Interviewer: The target is mannose-1-phosphate guanylyltransferase/mannose-6-phosphate isomerase, possibly just one domain of it: MGDIDRLAAVIRDERPWGGFERFTLNETSTVKIIDVAPGQRLSLQRHKSRDELWVALDPGCVFEIDGERTEPDVGDRVLIRAGQTHRLSSSGPATRILEIAFGHFDEDDIERLEDAYGRS

The starting design is a nanobody, numbered sequentially along its chain: QVQLQESGGGLVQAGESLRLSCAASGGILLISAMGWFRQAPGKEREFVASITWSGKPTYAMDFVKGRFTISRDNSKNTLYLQMNSLKPEDTAVYYCAAALRSLYAKDAKDYDYWGQGTQVTVSS

Computed backbone of the complex, before any changes:
Amino acid sequence: MGDIDRLAAVIRDERPWGGFERFTLNETSTVKIIDVAPGQRLSLQRHKSRDELWVALDPGCVFEIDGERTEPDVGDRVLIRAGQTHRLSSSGPATRILEIAFGHFDEDDIERLEDAYGRS
Amino acid sequence: QVQLQESGGGLVQAGESLRLSCAASGGILLISAMGWFRQAPGKEREFVASITWSGKPTYAMDFVKGRFTISRDNSKNTLYLQMNSLKPEDTAVYYCAAALRSLYAKDAKDYDYWGQGTQVTVSS
């Protein structure tokens, strides 16, 4: 199954008790919750071969994507396509996102463009 | 991919109301924002309103203020535009659009997927 076909597997399913959001179905992915300390920011990064979904879990997320800064509310999501620059930061409080990296995760595919903590 | 299908357009008299619907399917959980645009004959397509997944709306400033309300029902995967006090100048084809990569999507270029459009005609 190619990368574009993964989008068809993402569904919302409604149930009498509520429902669920299914982001993958039997697909390779890497799923993380990323915590950001008050006022801190991650390195500005780019991936050449991987799409990622970011879902805001707490207030105070700042998404910087291709230089555009936004402040999502809880539950807002943005797809980050391969090749786009991106950075997660806090606008003040400790905050979190859910990150779903679709496909095979390769640490060597990460390009750090600005490292807030001296890593590269 | 996301598929969008508008409905609810038609011919109405000035002062009446219409509610447009846009049913979304496919990768809908990837949608950052959904929006309505319109295109009157001989005019460029123009932004009407958008709404984020979380339900925060943004409206075009001058001509829709107070008359149009955007909303979404995530349980039905449906976007709505309630249009009240319609005027002949609201006559246009109305398009539903979805953005996956931009929360603050006000320009047509920010939208990744588009519906076919539904005609709204307001007679005086």
């Amino acid at each position: 199954m190619g990368d574009i076909d993964r989008l068809a597997a993402v569904i919302r399913d409604e149930r009498p008790w509520g429902g669920f959001e299914r982001f993958t179905l039997n697909e390779t992915s890497t799923v993380k919750i990323i915590d950001v300390a008050p006022g801190q920011r991650l390195s500005l990064q780019r991936h050449k071969s991987r799409d990622e979904l970011w879902v805001a879990l707490d207030p105070g997320c700042v998404f910087e994507i291709d230089g555009e800064r936004t402040e999502p509310d809880v539950g807002d999501r943005v797809l980050i396509r391969a090749g786009q620059t991106h950075r997660l930061s806090s606008s003040g409080p400790a905050t979190r996102i859910l990150e779903i990296a679709f496909g095979h995760f390769d640490e060597d595919d990460i390009e750090r463009l600005e490292d807030a903590y001296g890593r590269s | 991919q996301v598929q969008l299908q508008e409905s609810g357009g038609g011919l109405v008299q000035a002062g009446e109301s219409l509610r447009l619907s846009c049913a979304a399917s496919g990768g809908i959980l990837l949608i950052s924002a959904m929006g309505w645009f319109r295109q009157a004959p001989g005019k460029e397509r123009e932004f009407v309103a958008s709404i984020t997944w979380s339900g925060k709306p943004t409206y075009a400033m001058d001509f829709v203020k107070g008359r149009f309300t955007i909303s979404r029902d995530n349980s039905k995967n449906t976007l709505y535009l309630q249009m009240n006090s319609l005027k002949p100048e609201d006559t246009a084809v109305y398009y539903c659009a979805a953005a996956l990569r931009s929360l603050y999507a006000k320009d047509a270029k920010d939208y990744d997927y588009w519906g076919q459009g539904t005609q709204v005609t307001v007679s005086s």

How does it sit?

Designer: Every structure and outcome here is computed, not measured. All three binder loops gather around the target's strand from G75 to L79. In CDR1, L29 and L30 cover a patch around target V10, while S32 hydrogen-bonds to target R77's backbone. In CDR2, T52 and S54 hydrogen-bond to target D76. In CDR3, L100 pairs backbones with target L79, and L103 and Y104 lie against target T70.

Interviewer: Does Y104N/Y113Q sacrifice binding strength?

Designer: No, predicted strength is preserved. Binder Y104 packs on target T70 and hydrogen-bonds to E71's backbone, whereas asparagine only grazes target E68 and T70. Glutamine gives up binder Y113's faint touch on target L7. Neither ring seems essential, and the starting design remains the running best.

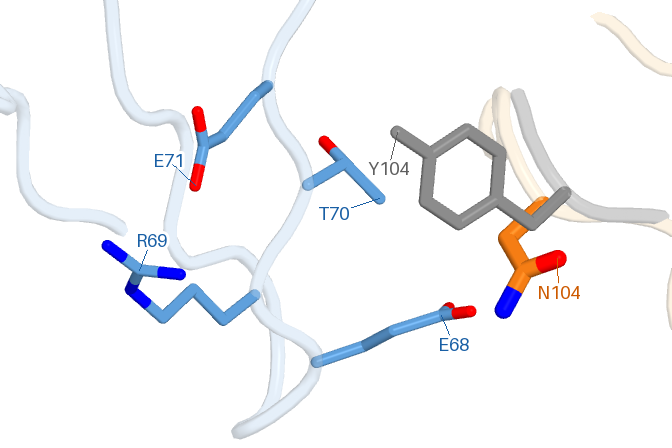
Y104N near target E68 to E71, with the old side chain gray, the new one orange and target residues blue. These views use one predicted model apiece and draw its polar contacts as dashes; the text counts only contacts that most of the models share.

Interviewer: Would T52H/L100Y hurt how this binder sticks to the target?

Designer: Yes, it's predicted to hurt badly, leaving no reliable pose. Histidine could disrupt binder T52's bond to target D76, and tyrosine could crowd the backbone pairing with target L79. This candidate can't separate those possibilities.

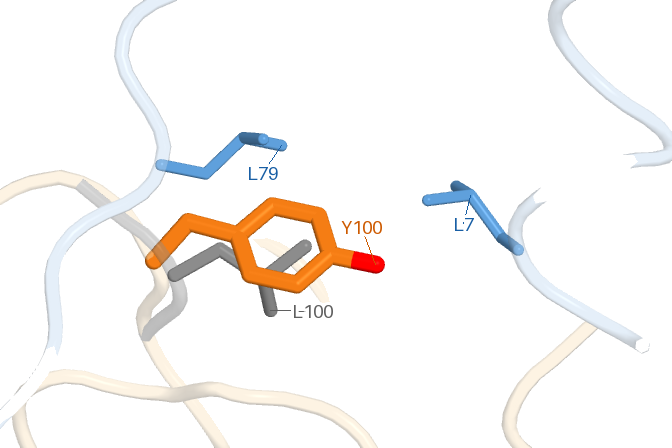
L100Y laid onto the earlier pose, beside target L7 and L79.

Interviewer: Does the Y104R variant still hold onto the target as well as before?

Designer: Yes, about as well in the prediction. Arginine keeps the packing on target T70 and trades the bond to E71's backbone for a salt bridge with E68. An exposed salt bridge competes with water, which may be why it earns no place in the running best.

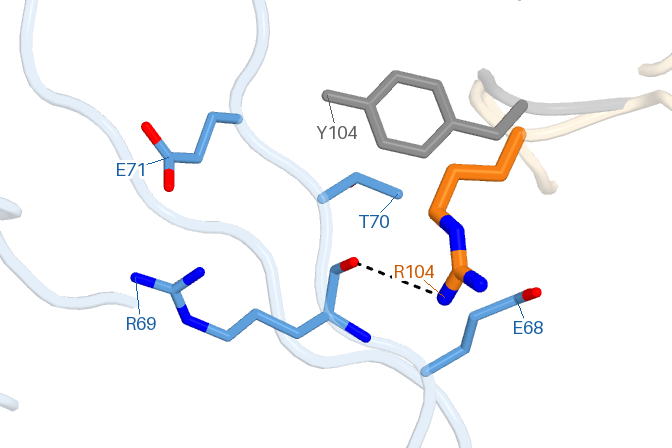
Y104R beside target E68 to E71.

Interviewer: Would S54L be considered an affinity-maturing mutation?

Designer: No, predicted affinity erodes sharply, and the binder's placement becomes uncertain. Binder S54 bonds to target D76 through both backbone and side chain. Leucine removes the hydroxyl and puts greasy bulk beside a carboxylate, probably spoiling that close fit.

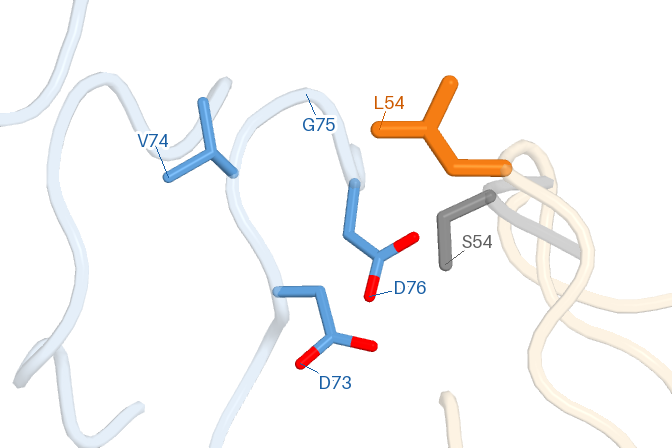
S54L beside target D73 to D76.

Interviewer: Does S32R/Y113W cost binding strength?

Designer: Yes, a great deal of predicted strength, with no trustworthy pose. Binder S32 sits against target R77's backbone, where a long arginine may not fit. Tryptophan also enlarges binder position 113 near target L7, so the blame is unresolved.

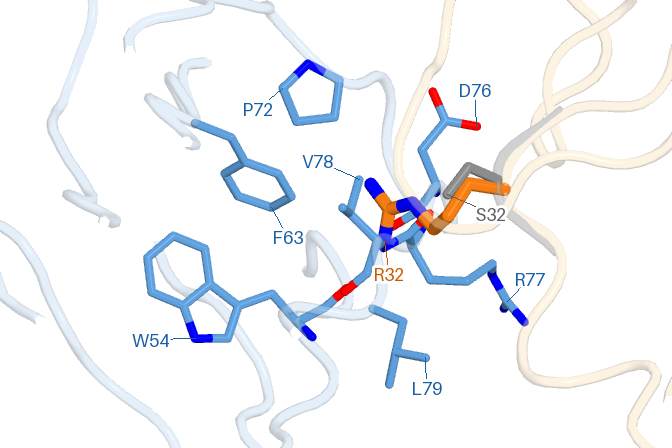
S32R laid onto the earlier pose, among target W54, F63, P72 and D76 to L79.

Interviewer: Would Y104K weaken the grip?

Designer: No, the prediction shows no real effect. Lysine packs on target E68 and T70, and its hydrogen bond goes to R69's backbone instead of E71's. This binder position seems to accept quite different polar side chains. The running best is unchanged.

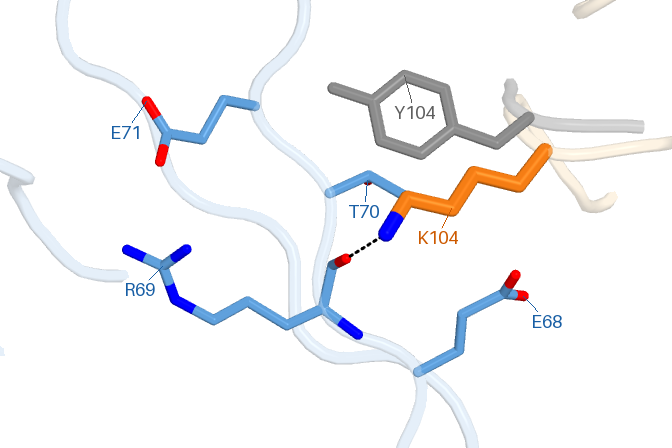
Y104K beside target E68 to E71.

Interviewer: Does S32N/R101L hold on as well as the running best?

Designer: No, it's predicted to hold far less well, and no pose is dependable. Asparagine enlarges the binder serine that bonds to target R77's backbone, while leucine replaces an arginine lying along target L79 and R81. Crowding at 32 is plausible, but either mutation could be responsible.

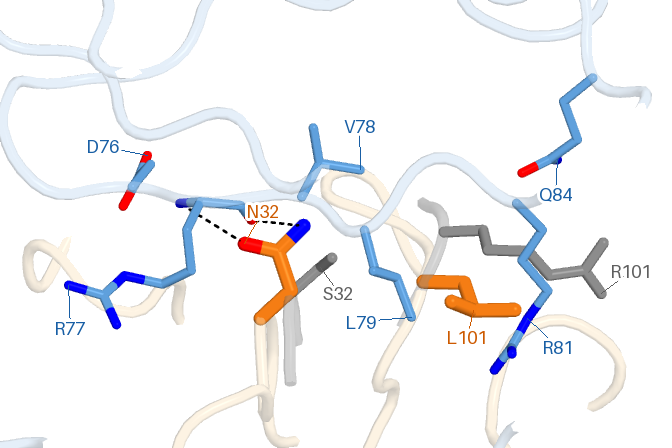
R101L and S32N near target D76 to L79, R81 and Q84.

Interviewer: Would L100S/L103T mature affinity?

Designer: No, computed affinity falls, and the pose is unresolved. Binder L100 packs on target L79, and L103 covers target T70, P72, D76 and V78. Serine can still pair through its backbone, but two smaller, polar side chains presumably bury less of that surface.

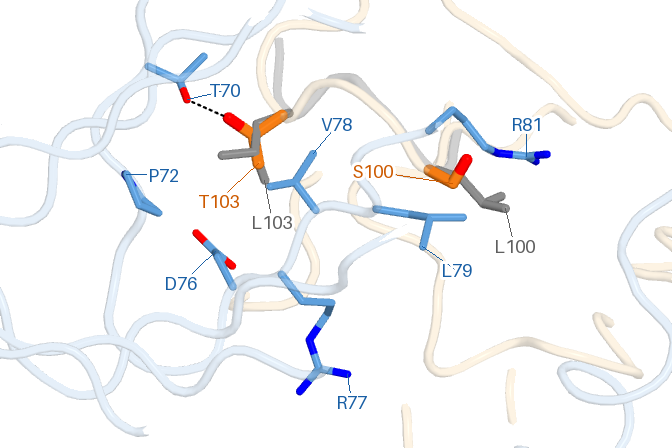
L103T and L100S near target T70, P72, D76 to L79 and R81.

Interviewer: Does L30I sacrifice strength?

Designer: No, predicted strength improves, and this becomes the running best. Isoleucine packs on the same hydrophobic target residues as leucine: L7, V10 and L53. Those contacts don't explain the gain, though branching nearer the backbone might steady the loop.

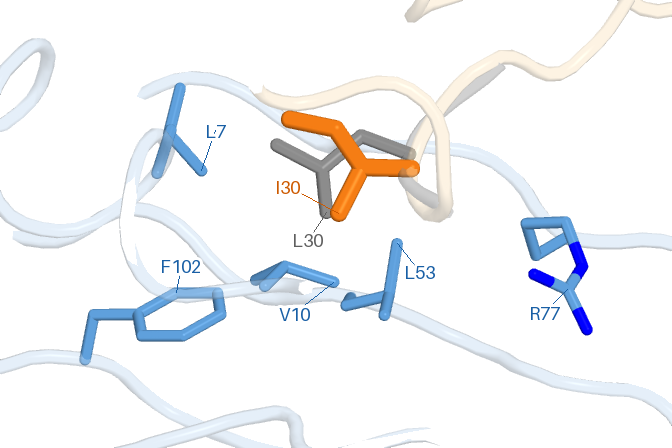
L30I among target L7, V10, L53, R77 and F102.

Interviewer: With I30 in place, would I30E/S54N hurt?

Designer: Yes, it's expected to hurt severely, with no credible pose. Glutamate brings a charge to the target's greasy L7, V10 and L53 patch. Asparagine is polar but may not reproduce binder S54's geometry at target D76. Either could do the damage.

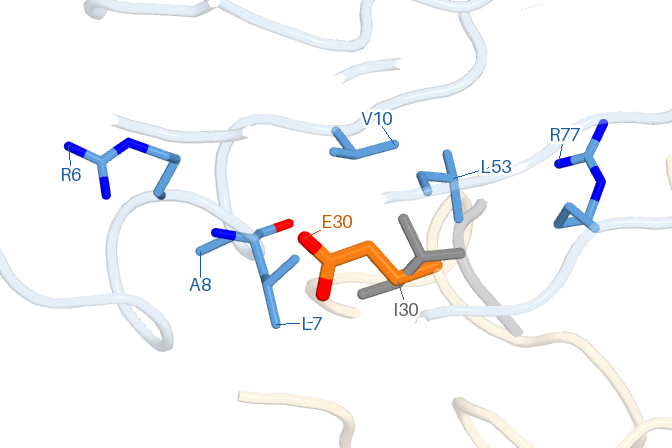
I30E laid onto the earlier pose, near target R6 to A8, V10, L53 and R77.

Interviewer: Does S32G/Y104F hold on as well as before?

Designer: No, its predicted hold is weaker. Glycine loses the binder's bond to target R77 and its packing on V78. Phenylalanine stays on target T70 but has no hydroxyl for E71. CDR1 also shifts: binder L29 loses its backbone bond to target R77, I30 leaves target L7 and L53, and I31 picks up L7. Since position 104 tolerates other substitutions, I suspect glycine's flexibility, though it isn't isolated.

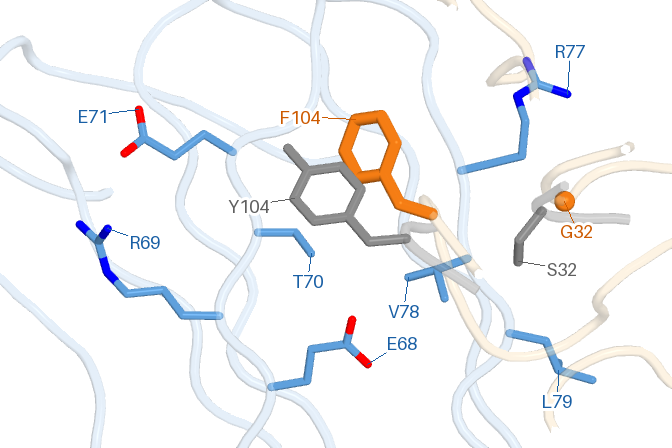
Y104F and S32G near target E68 to E71 and R77 to L79.

Interviewer: Would I31E count as affinity maturation?

Designer: No, predicted affinity stays flat, so it isn't kept. Both side chains merely brush target R77, without a salt bridge. Nearby, binder L29 leaves target I11, R12 and E21, while binder I28 takes over I11 and R12 and I30 reaches R77. The loop apparently compensates by rearranging.

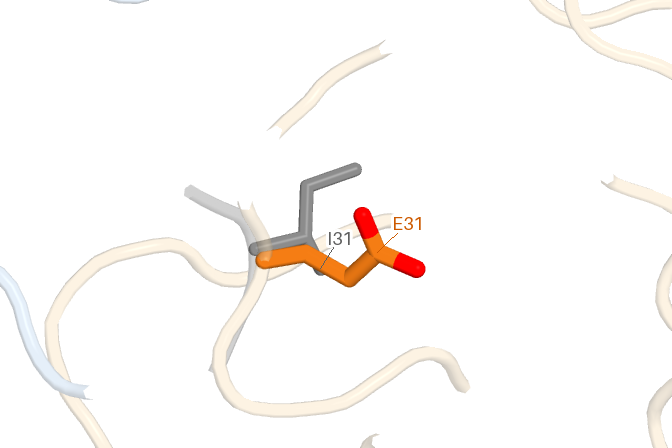
I31E, with no target residue close enough to draw.

Interviewer: Does S54K give up binding strength?

Designer: Yes, the predicted loss is large, and the binder finds no convincing placement. Lysine might seem a natural partner for target D76, but it fares as poorly as leucine. That suggests the site needs serine's short hydrogen-bonding reach more than an opposite charge.

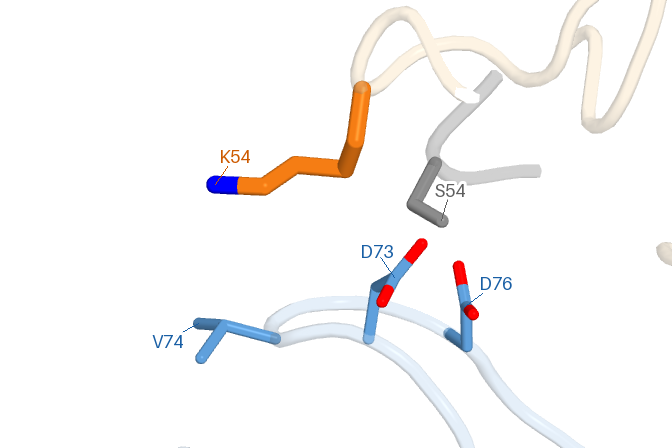
S54K near target D73, V74 and D76.

Interviewer: Would T52H alone hurt binding?

Designer: Yes, it's predicted to hurt greatly, leaving the pose in doubt. Histidine's ring probably can't fit where binder T52's hydroxyl meets target D76. This mutation could account for the earlier T52H/L100Y result, so L100Y remains unjudged.

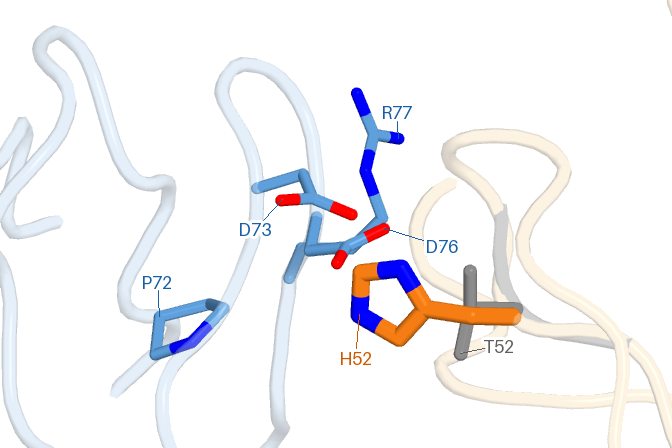
T52H laid onto the earlier pose, near target P72, D73, D76 and R77.

Interviewer: Does G27Y/S32I keep its hold?

Designer: No, the modelled hold is much weaker, without a reliable pose. Binder G27 skims target L7, A8 and V10, and tyrosine adds bulk while restricting the backbone. Isoleucine removes binder S32's hydroxyl and may crowd target R77 and V78. Every enlargement at 32 so far accompanies a large loss, but always alongside another mutation.

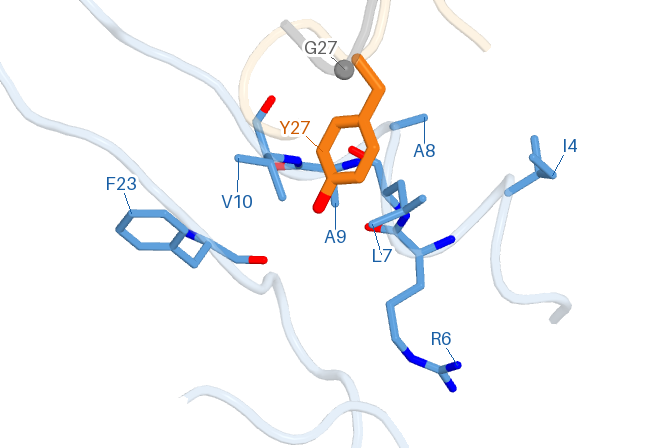
G27Y laid onto the earlier pose, near target I4, R6 to V10 and F23.

Interviewer: Would S32A/R101T be affinity-maturing?

Designer: Yes, predicted affinity rises, making this the running best. Alanine makes no lasting target contact, so binder S32's hydrogen bond is dispensable here. Threonine keeps the packing on target R81 but leaves L79, and binder L29 loses target I11 and E21. Meanwhile, binder D112 gains a salt bridge with target R81. Removing the binder's neighboring positive charge may allow that, though neither mutation can be credited alone.

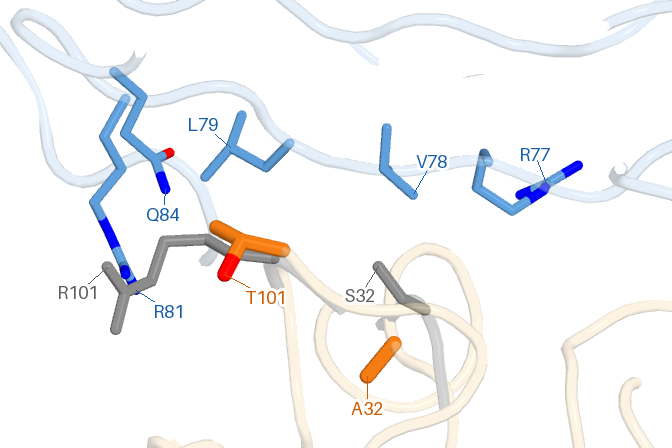
R101T and S32A near target R77 to L79, R81 and Q84.

Interviewer: Building on that, does W53E/Y113W sacrifice strength?

Designer: Yes, predicted strength drops steeply. Binder W53 packs on target G75 and R77; glutamate keeps only R77 and puts a negative charge near target D76. Binder W113 adds target I4 to its L7 contact, and binder T101 reaches target I65, yet these don't compensate. Repulsion and the lost ring are likely causes, although Y113W isn't cleared.

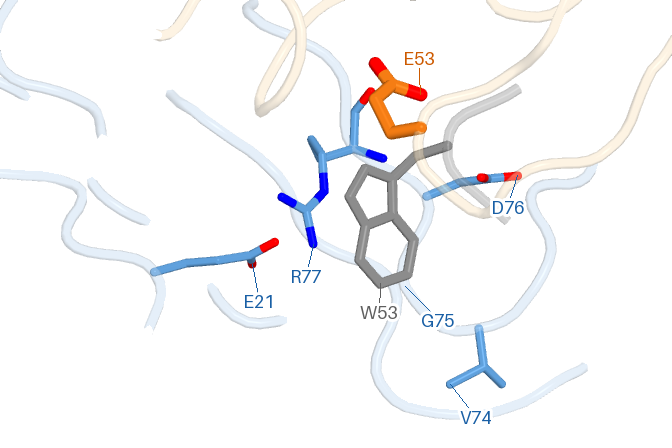
W53E near target E21 and V74 to R77.

Interviewer: Would T52H hurt on this running best?

Designer: Yes, a large loss is predicted again, with no settled pose. Binder T52 still bonds to target D76 in this background, and histidine apparently can't take its place.

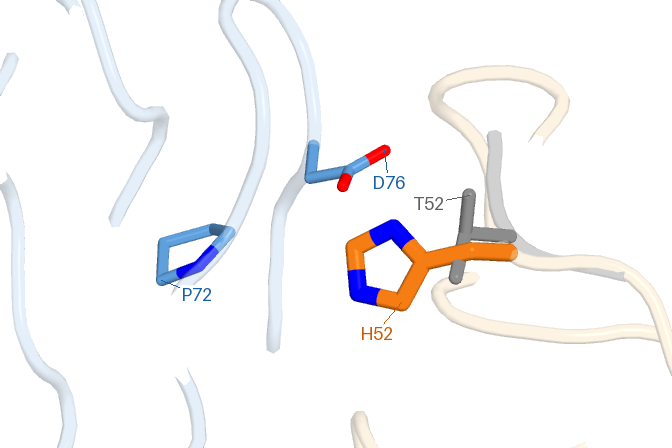
T52H laid onto the earlier pose, beside target P72 and D76.

Interviewer: Which design is best overall?

Designer: L30I/S32A/R101T, predicted to bind far better than the start, with moderate confidence in its interface: QVQLQESGGGLVQAGESLRLSCAASGGILIIAAMGWFRQAPGKEREFVASITWSGKPTYAMDFVKGRFTISRDNSKNTLYLQMNSLKPEDTAVYYCAAALTSLYAKDAKDYDYWGQGTQVTVSS

Its CDR1 sits differently. Binder G27 pairs backbones with target V10, and I31 covers target V10 and L53. Binder I30 now packs on target V10, I11, R12, E21 and F23, and its backbone bonds to R77.

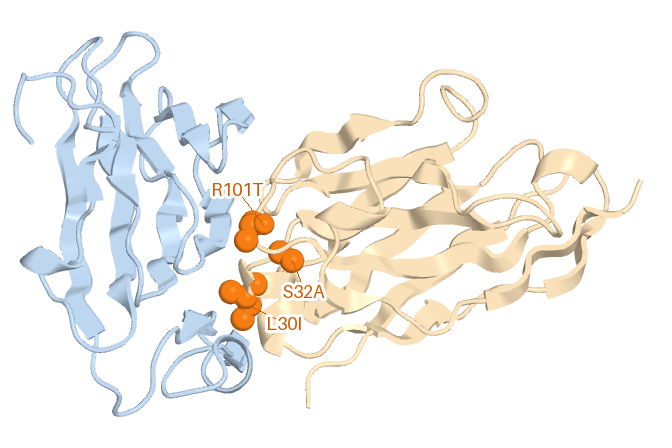
The final complex, with the target pale blue, the binder pale orange and side chains that differ from the start as orange spheres.

Interviewer: What does this target want from a binder?

Designer: The predictions most clearly favor small hydroxyl side chains at binder 52 and 54, meeting target D76, with tryptophan between them. They also favor hydrophobic CDR1 residues over the target's V10 patch, notably isoleucine at 30, and leucines at binder 100 and 103 along the target's central strand. Alanine at binder 32 with threonine at 101 does well, accompanied by binder D112's salt bridge to target R81. Binder 104 is permissive.

They argue against bulk at binder 52 and 54. More tentatively, because those mutations come in pairs, they disfavor large residues or glycine at 32, acidic residues at 30 or 53, and shrinking both CDR3 leucines.